Variants of a minibinder against a gamma-butyrobetaine hydroxylase-like domain

The starting design was an 84-residue minibinder that laid its first strand alongside a strand of its target, a gamma-butyrobetaine hydroxylase-like N-terminal domain-containing protein. All structures and binding outcomes described here came from computation, and none from experiment.

Target sequence: MTTKHRPTEIHLHQKSRVLELVYDNGVRHKLPCEFLRVYSPSAEVTGHGPGQEVLQLGKEDVNINAIEPVGNYAVKLVFSDGHDTGIFDWNYLYRMGEDQDALWQKYLKRLADAGHQRKVN

Starting design: MSKEKLEKIEEKAKKYIEKVEKEPPDVYIFSSETWEYFANEEYAKAFAKAIVKNAPKSKKVKKYFKNFPFTKFKKAYNEVLKEQ

Predicted structure:
Amino acid sequence: MTTKHRPTEIHLHQKSRVLELVYDNGVRHKLPCEFLRVYSPSAEVTGHGPGQEVLQLGKEDVNINAIEPVGNYAVKLVFSDGHDTGIFDWNYLYRMGEDQDALWQKYLKRLADAGHQRKVN
Amino acid sequence: MSKEKLEKIEEKAKKYIEKVEKEPPDVYIFSSETWEYFANEEYAKAFAKAIVKNAPKSKKVKKYFKNFPFTKFKKAYNEVLKEQ
């Protein structure tokens, strides 16, 4: 795998539960911890292949407790709900940021289709 | 580790301490220039030592860095505090 964009800054906003990444091309993304959690590239979330993704529920208040470097190409994010099996490479994080609005709307539609209402407080 | 690298680590530690003392950031910030200081165990320990050396009694600095989210630095900082 060839890393196309490398972060030059990583900011963790624990009060607002946002991971902010600034890349070497000047692009800046603010990724909510919930968004990262429900799209974690872990088998727990992605399932056994396309069309087998597992809908993540009740993650509105999830925060990031720790960030563990994985070589020079990724980080493992340790979430406050105990999920620590997702290795987020820089290309994946970049794509999450570029497609953030579309992916979030897709997640909200999946929740609605499943009859689940998000907590907002 | 070179003497020049240690001096740069000390300088960055002093700047970070000044920021935390005046108005602690709401965020934990890393840059490509300091990534090694958080991802490399040897550099993380040197950075932690510099912070303890230059703000040995500051409750603000201690609270901020004890909870630092990058695991190698967090471990190093808490170990250096025990050695004091």
């Amino acid at each position: 795998m060839t890393t196309k964009h490398r972060p030059t800054e990583i900011h963790l906003h624990q009060k607002s539960r946002v991971l902010e990444l600034v890349y070497d091309n000047g692009v800046r993304h603010k990724l909510p911890c919930e968004f990262l959690r429900v799209y974690s590239p872990s088998a727990e979330v992605t399932g056994h292949g396309p069309g087998q993704e597992v809908l993540q529920l009740g993650k509105e208040d999830v925060n990031i407790n720790a960030i563990e470097p994985v070589g020079n190409y990724a980080v493992k994010l340790v979430f406050s709900d105990g999920h620590d099996t997702g290795i987020f490479d820089w290309n994946y994080l970049y794509r999450m940021g570029e497609d953030q609005d579309a992916l979030w709307q897709k997640y909200l539609k999946r929740l609605a289709d499943a009859g689940h209402q998000r907590k907002v407080n | 580790m070179s003497k020049e690298k240690l001096e740069k680590i000390e300088e960055k530690a002093k700047k970070y301490i000044e920021k935390v003392e005046k108005e602690p950031p709401d965020v934990y910030i890393f840059s490509s220039e300091t990534w090694e200081y958080f991802a490399n165990e040897e550099y993380a320990k040197a950075f932690a030592k510099a912070i303890v050396k230059n703000a040995p009694k500051s409750k603000k600095v201690k609270k901020y860095f004890k909870n630092f989210p990058f695991t190698k630095f967090k471990k190093a900082y808490n170990e250096v505090l025990k050695e004091q």

Backbone hydrogen bonds joined binder Tyr28, Phe30 and Ser32 to target Leu12, Ile10 and Thr8, respectively. From the binder's second helix, Trp35 rested against target Pro69, Val75 and Trp90, and Ala39 against the same proline. The binder's own Pro69, with Phe70 and Thr71, met another target strand around Ile67. Each mutant was made from, and compared with, the best design so far, called the template.

The first mutant carried Ser31Asn, at a binder strand position that only grazed target Thr8 and Glu9. It was expected to bind about as well as the template. Asparagine made no lasting contact with the target, so the exchange probably left the interface much as it was.

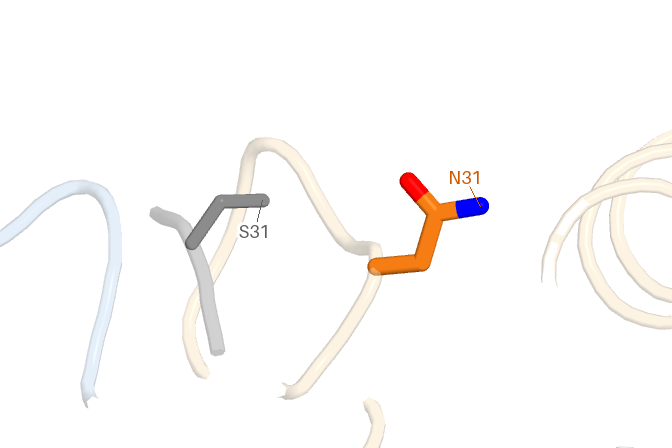
Ser31Asn, with the old binder laid onto the new pose, the old side chain gray and the new one orange; target residues, blue in close-ups, are here too distant to be drawn. Each close-up shows one of several predicted models, with close polar atoms joined by dashes; the description keeps to bonds found in a majority of the models.

Val27Asp put a charge on the binder strand where valine had leaned on target Leu12 and His13. Predicted binding was essentially unchanged. Aspartate lay against His13 and hydrogen-bonded to it but lost Leu12, and the gain and loss may have cancelled.

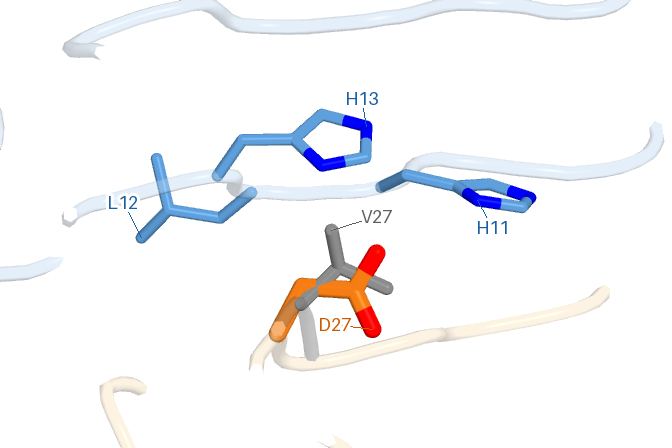
Val27Asp beside target His11, Leu12 and His13.

Tyr28Trp enlarged a strand residue that held target Leu12 through its backbone. The mutant was expected to be neither a stronger nor a weaker binder. Tryptophan kept the hydrogen bond and reached Gln14 in a target loop, a contact that apparently added little.

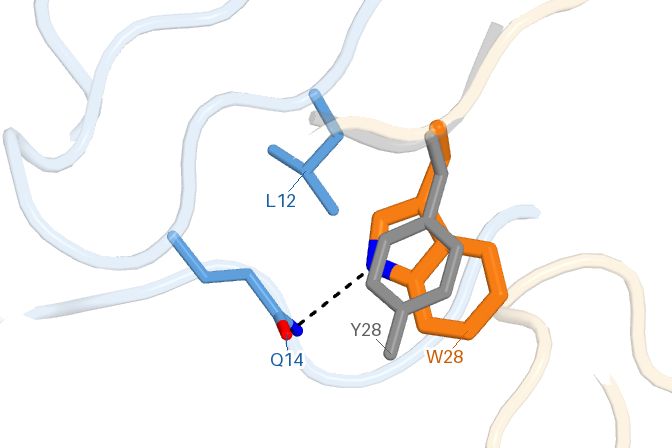
Tyr28Trp with target Leu12 and Gln14.

Tyr28Ser removed the ring from the same backbone partner of target Leu12. Expected binding stayed level with the template. The hydrogen bond survived, suggesting that the main chain did most of the work here.

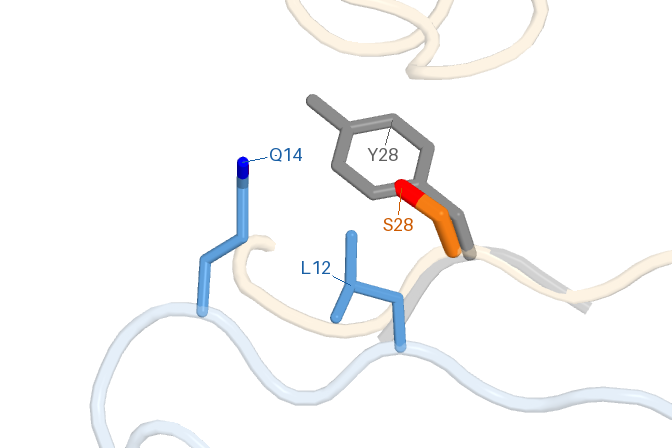
Tyr28Ser with target Leu12 and Gln14.

Pro69Ile altered the binder loop proline that touched target Leu12 and shared a backbone hydrogen bond with target Ile67. No real change in binding was predicted. Isoleucine retained both interactions and also nestled against Ile67, but the added nonpolar contact seemed too small to matter.

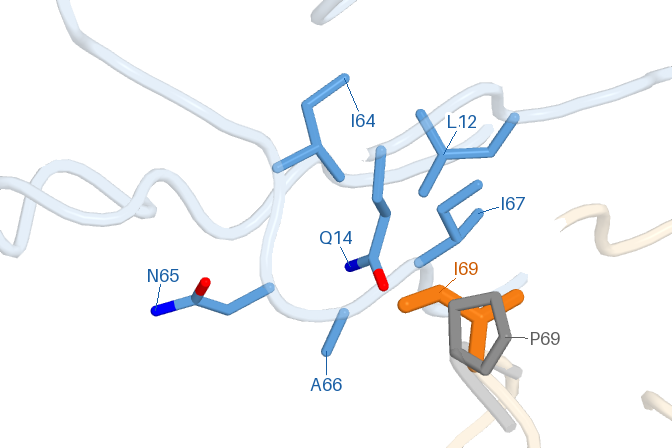
Binder Pro69Ile among target Leu12, Gln14 and Ile64 through Ile67.

Val27Tyr set an aromatic ring in place of the valine beside target Leu12 and His13. This mutant was expected to match the template. Tyrosine extended the contact to target His11, so covering more surface from this position was apparently not enough.

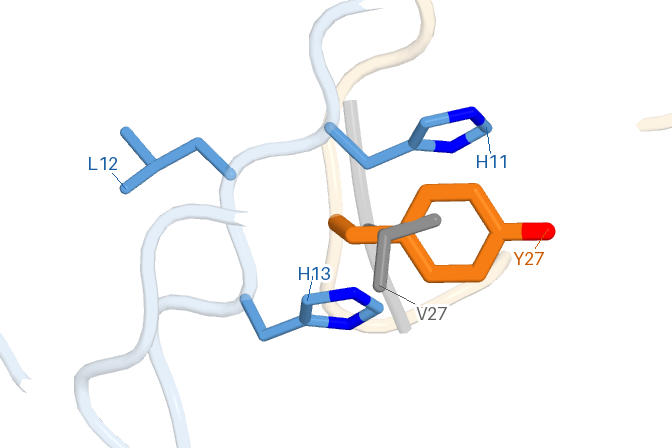
Val27Tyr beside target His11, Leu12 and His13.

In Tyr28Leu, an aliphatic residue replaced the tyrosine paired with the backbone of target Leu12. Modelled binding held steady. Leucine preserved the pairing and added side-chain contact with Leu12; like tryptophan and serine, it pointed to a position that depended mainly on its backbone.

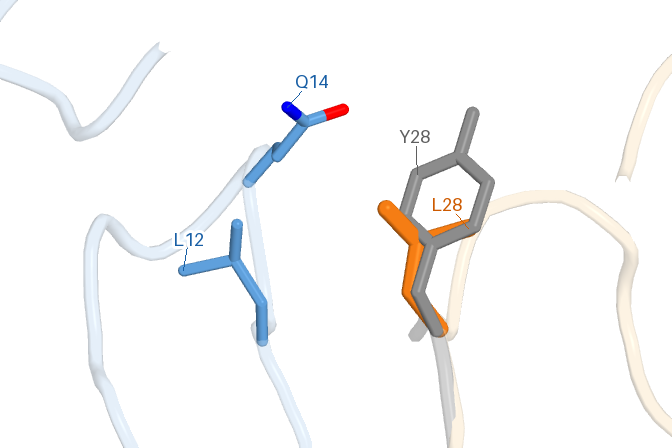
Tyr28Leu with target Leu12 and Gln14.

Ile29Leu moved the branch point of the strand side chain lying against target His11. A binder of similar strength was expected. Leucine lay against the same histidine, presumably offering it much the same hydrocarbon surface.

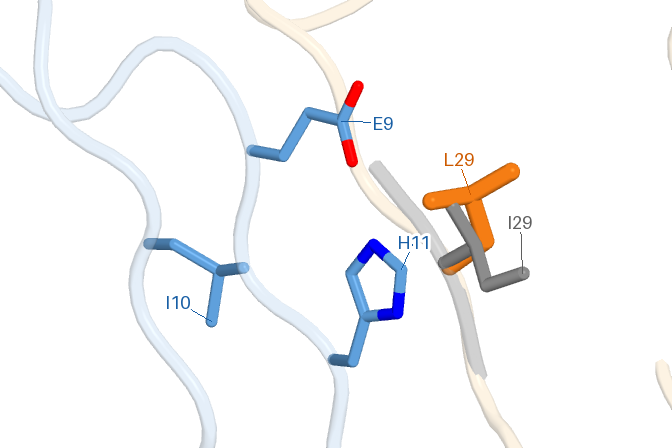
Ile29Leu opposite target Glu9, Ile10 and His11.

Thr71Met fell in the binder's fifth helix, where threonine touched target Glu68 and made a backbone hydrogen bond to target Ile67. The prediction hardly moved. Methionine kept that bond and rested on target Ala66 instead of Glu68, probably an even trade.

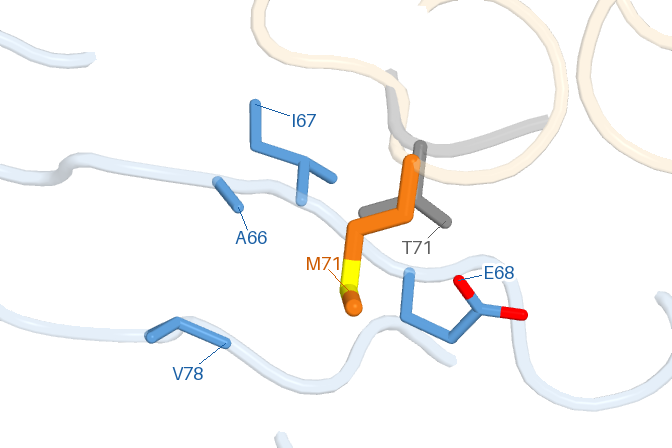
Thr71Met near target Ala66, Ile67, Glu68 and Val78.

Phe30Tyr added a hydroxyl to the strand residue that both pressed on target Ile10 and hydrogen-bonded to its backbone. The mutant was expected to be about as strong a binder as the template. Yet tyrosine lost those interactions and merely brushed target Thr8 and Glu9, so the contacts did not explain the outcome. The starting design remained the template.

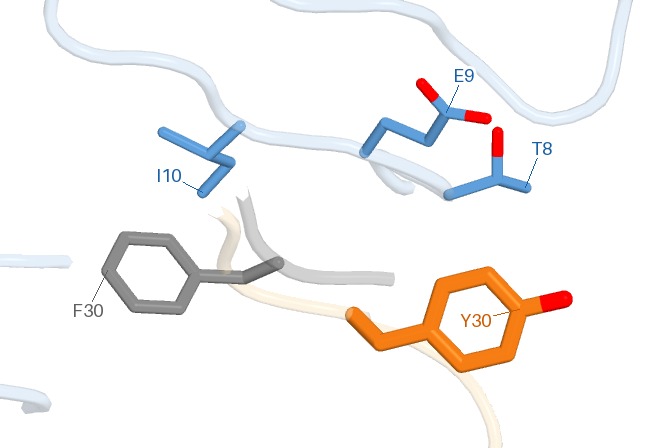
Phe30Tyr with target Thr8, Glu9 and Ile10.

Ser31Tyr placed a large ring where serine had scarcely reached target Thr8 and Glu9. This mutant was expected to be a stronger binder, and it became the template. Tyrosine settled against Glu9, probably because it could span a gap that serine and asparagine were too short to close.

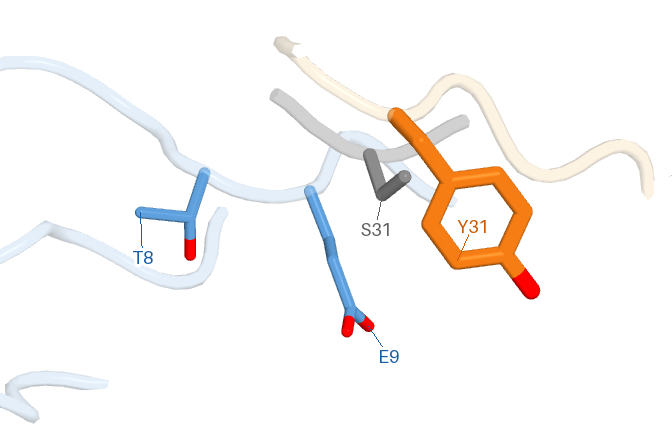
Ser31Tyr with target Thr8 and Glu9.

Ile29Ser, made with Tyr31 in place, exchanged the nonpolar side chain against target His11 for a small polar one. A much stronger binder was expected, and the edit was carried forward. Serine stayed in contact with His11 and hydrogen-bonded to it. Binder Tyr31 now also touched His11, and binder Asp26 gained a hydrogen bond to the backbone of target Lys15. The hydroxyl likely gave the imidazole a partner that neither isoleucine nor leucine could supply, while serine's small size may have made room for the tyrosine.

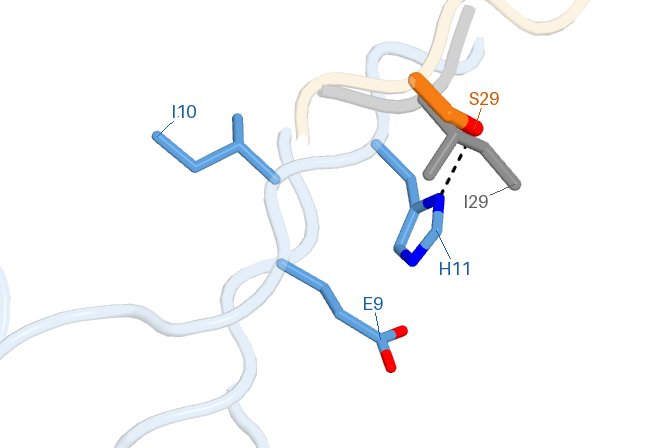
Ile29Ser opposite target Glu9, Ile10 and His11.

Phe30Val shortened a side chain that, in this template, touched target Ile10 and Ile67 while its backbone bonded to Ile10. The result was expected to be a stronger binder and took over as the template. Valine kept only the backbone bond, but binder Pro69 gained contact with target Ile67. Removing the ring may have let the neighboring loop sit closer, and valine's branched shape generally suits a strand.

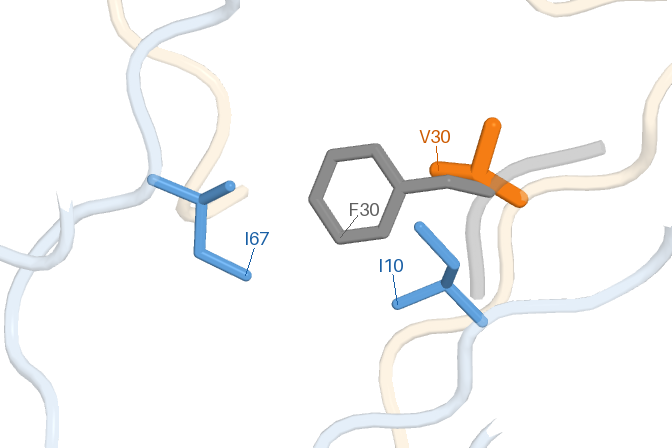
Phe30Val with target Ile10 and Ile67.

Val30Arg brought a long, charged side chain to that position, where valine had made just the backbone bond with target Ile10. The mutant was expected to be a far weaker binder, so valine stayed. The bond persisted, but binder Ala39 and Phe70 lost target Pro69, and binder Pro69 no longer rested on target Ile67. Since uncharged rings had been tolerated here, arginine's charge and reach probably disturbed this nonpolar region.

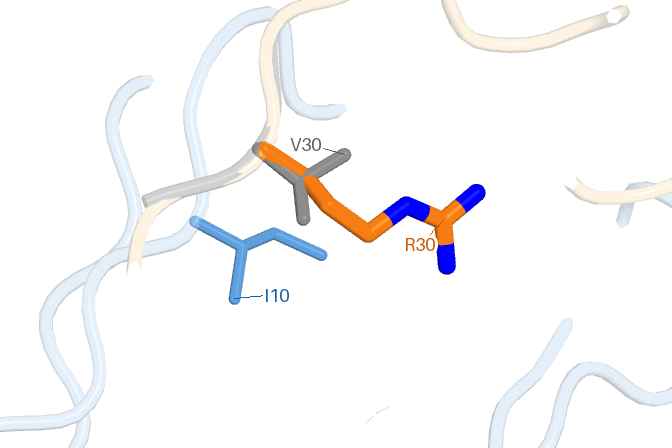
Val30Arg with target Ile10.

Val27Thr introduced a hydroxyl at the valine that by now touched only target His13. Binding was predicted to remain about the same, and the template was retained. Threonine kept the contact and hydrogen-bonded to His13. As with aspartate, the new bond may have done little more than replace one to water.

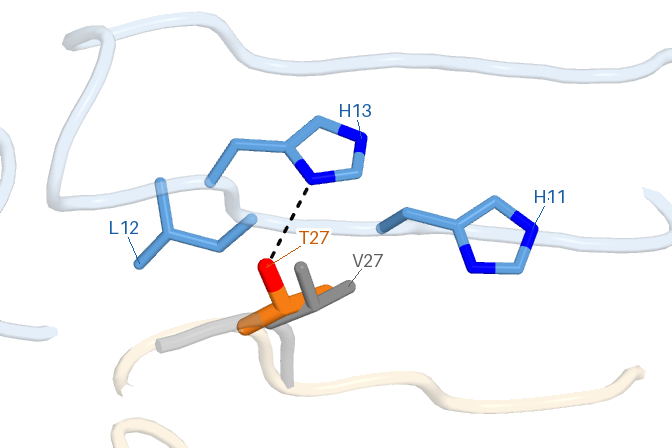
Val27Thr beside target His11, Leu12 and His13.

Trp35Ile substituted a smaller nonpolar residue for the helix tryptophan, which in this template lay against target Ile10, Pro69 and Trp90. A much weaker binder was expected, and the edit was not kept. The mutant could not be placed reliably on the target, so its contacts were unknown. Isoleucine presumably lacked the broad surface with which the indole had bridged those residues.

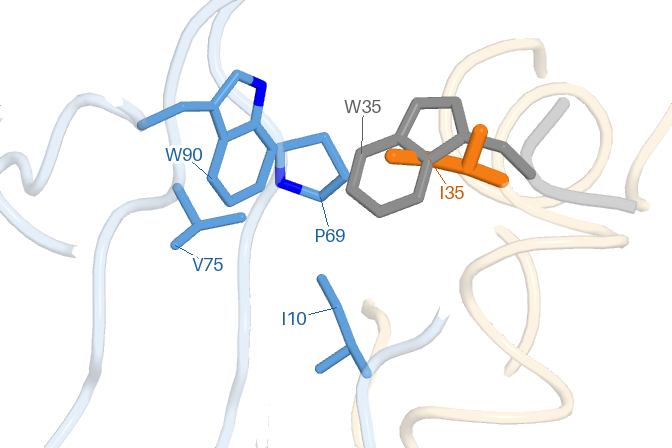
Trp35Ile, with the mutant laid onto the template's pose, near target Ile10, Pro69, Val75 and Trp90.

The best design of the series combined Ile29Ser, Phe30Val and Ser31Tyr. It was expected to be a far stronger binder than the starting design, and its interface was predicted with confidence.

Final design: MSKEKLEKIEEKAKKYIEKVEKEPPDVYSVYSETWEYFANEEYAKAFAKAIVKNAPKSKKVKKYFKNFPFTKFKKAYNEVLKEQ

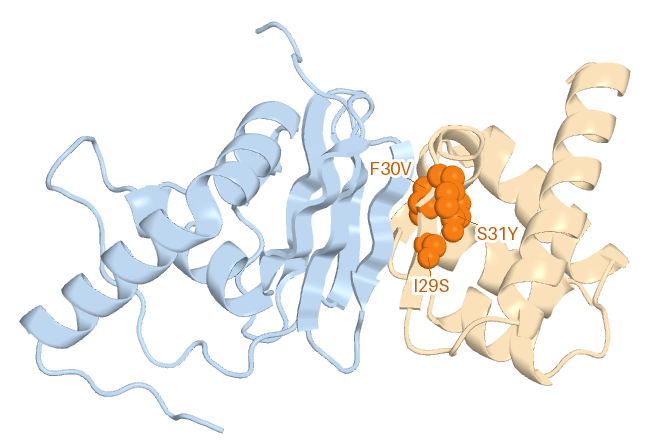
The whole final complex, with the target pale blue, the binder pale orange and the side chains from Ile29Ser, Phe30Val and Ser31Tyr as orange spheres.

Against this target, the predictions favored a binder whose backbone at positions 26, 28, 30 and 32 paired with target Gln14, Leu12, Ile10 and Thr8. Along that stretch they preferred a small hydrogen-bonding side chain at 29 for target His11, a compact nonpolar one at 30, and an aromatic one at 31 to reach target Glu9 and His11. They also favored keeping binder Trp35 against target Ile10, Pro69 and Trp90, with binder Ala39, Pro69 and Phe70 covering the nonpolar surface around target Ile67 and Pro69. Binder positions 27, 28, 69 and 71 accepted the substitutions tried without predicted gain. The changes to avoid were a long, charged side chain at 30 and a smaller aliphatic residue in place of the tryptophan at 35.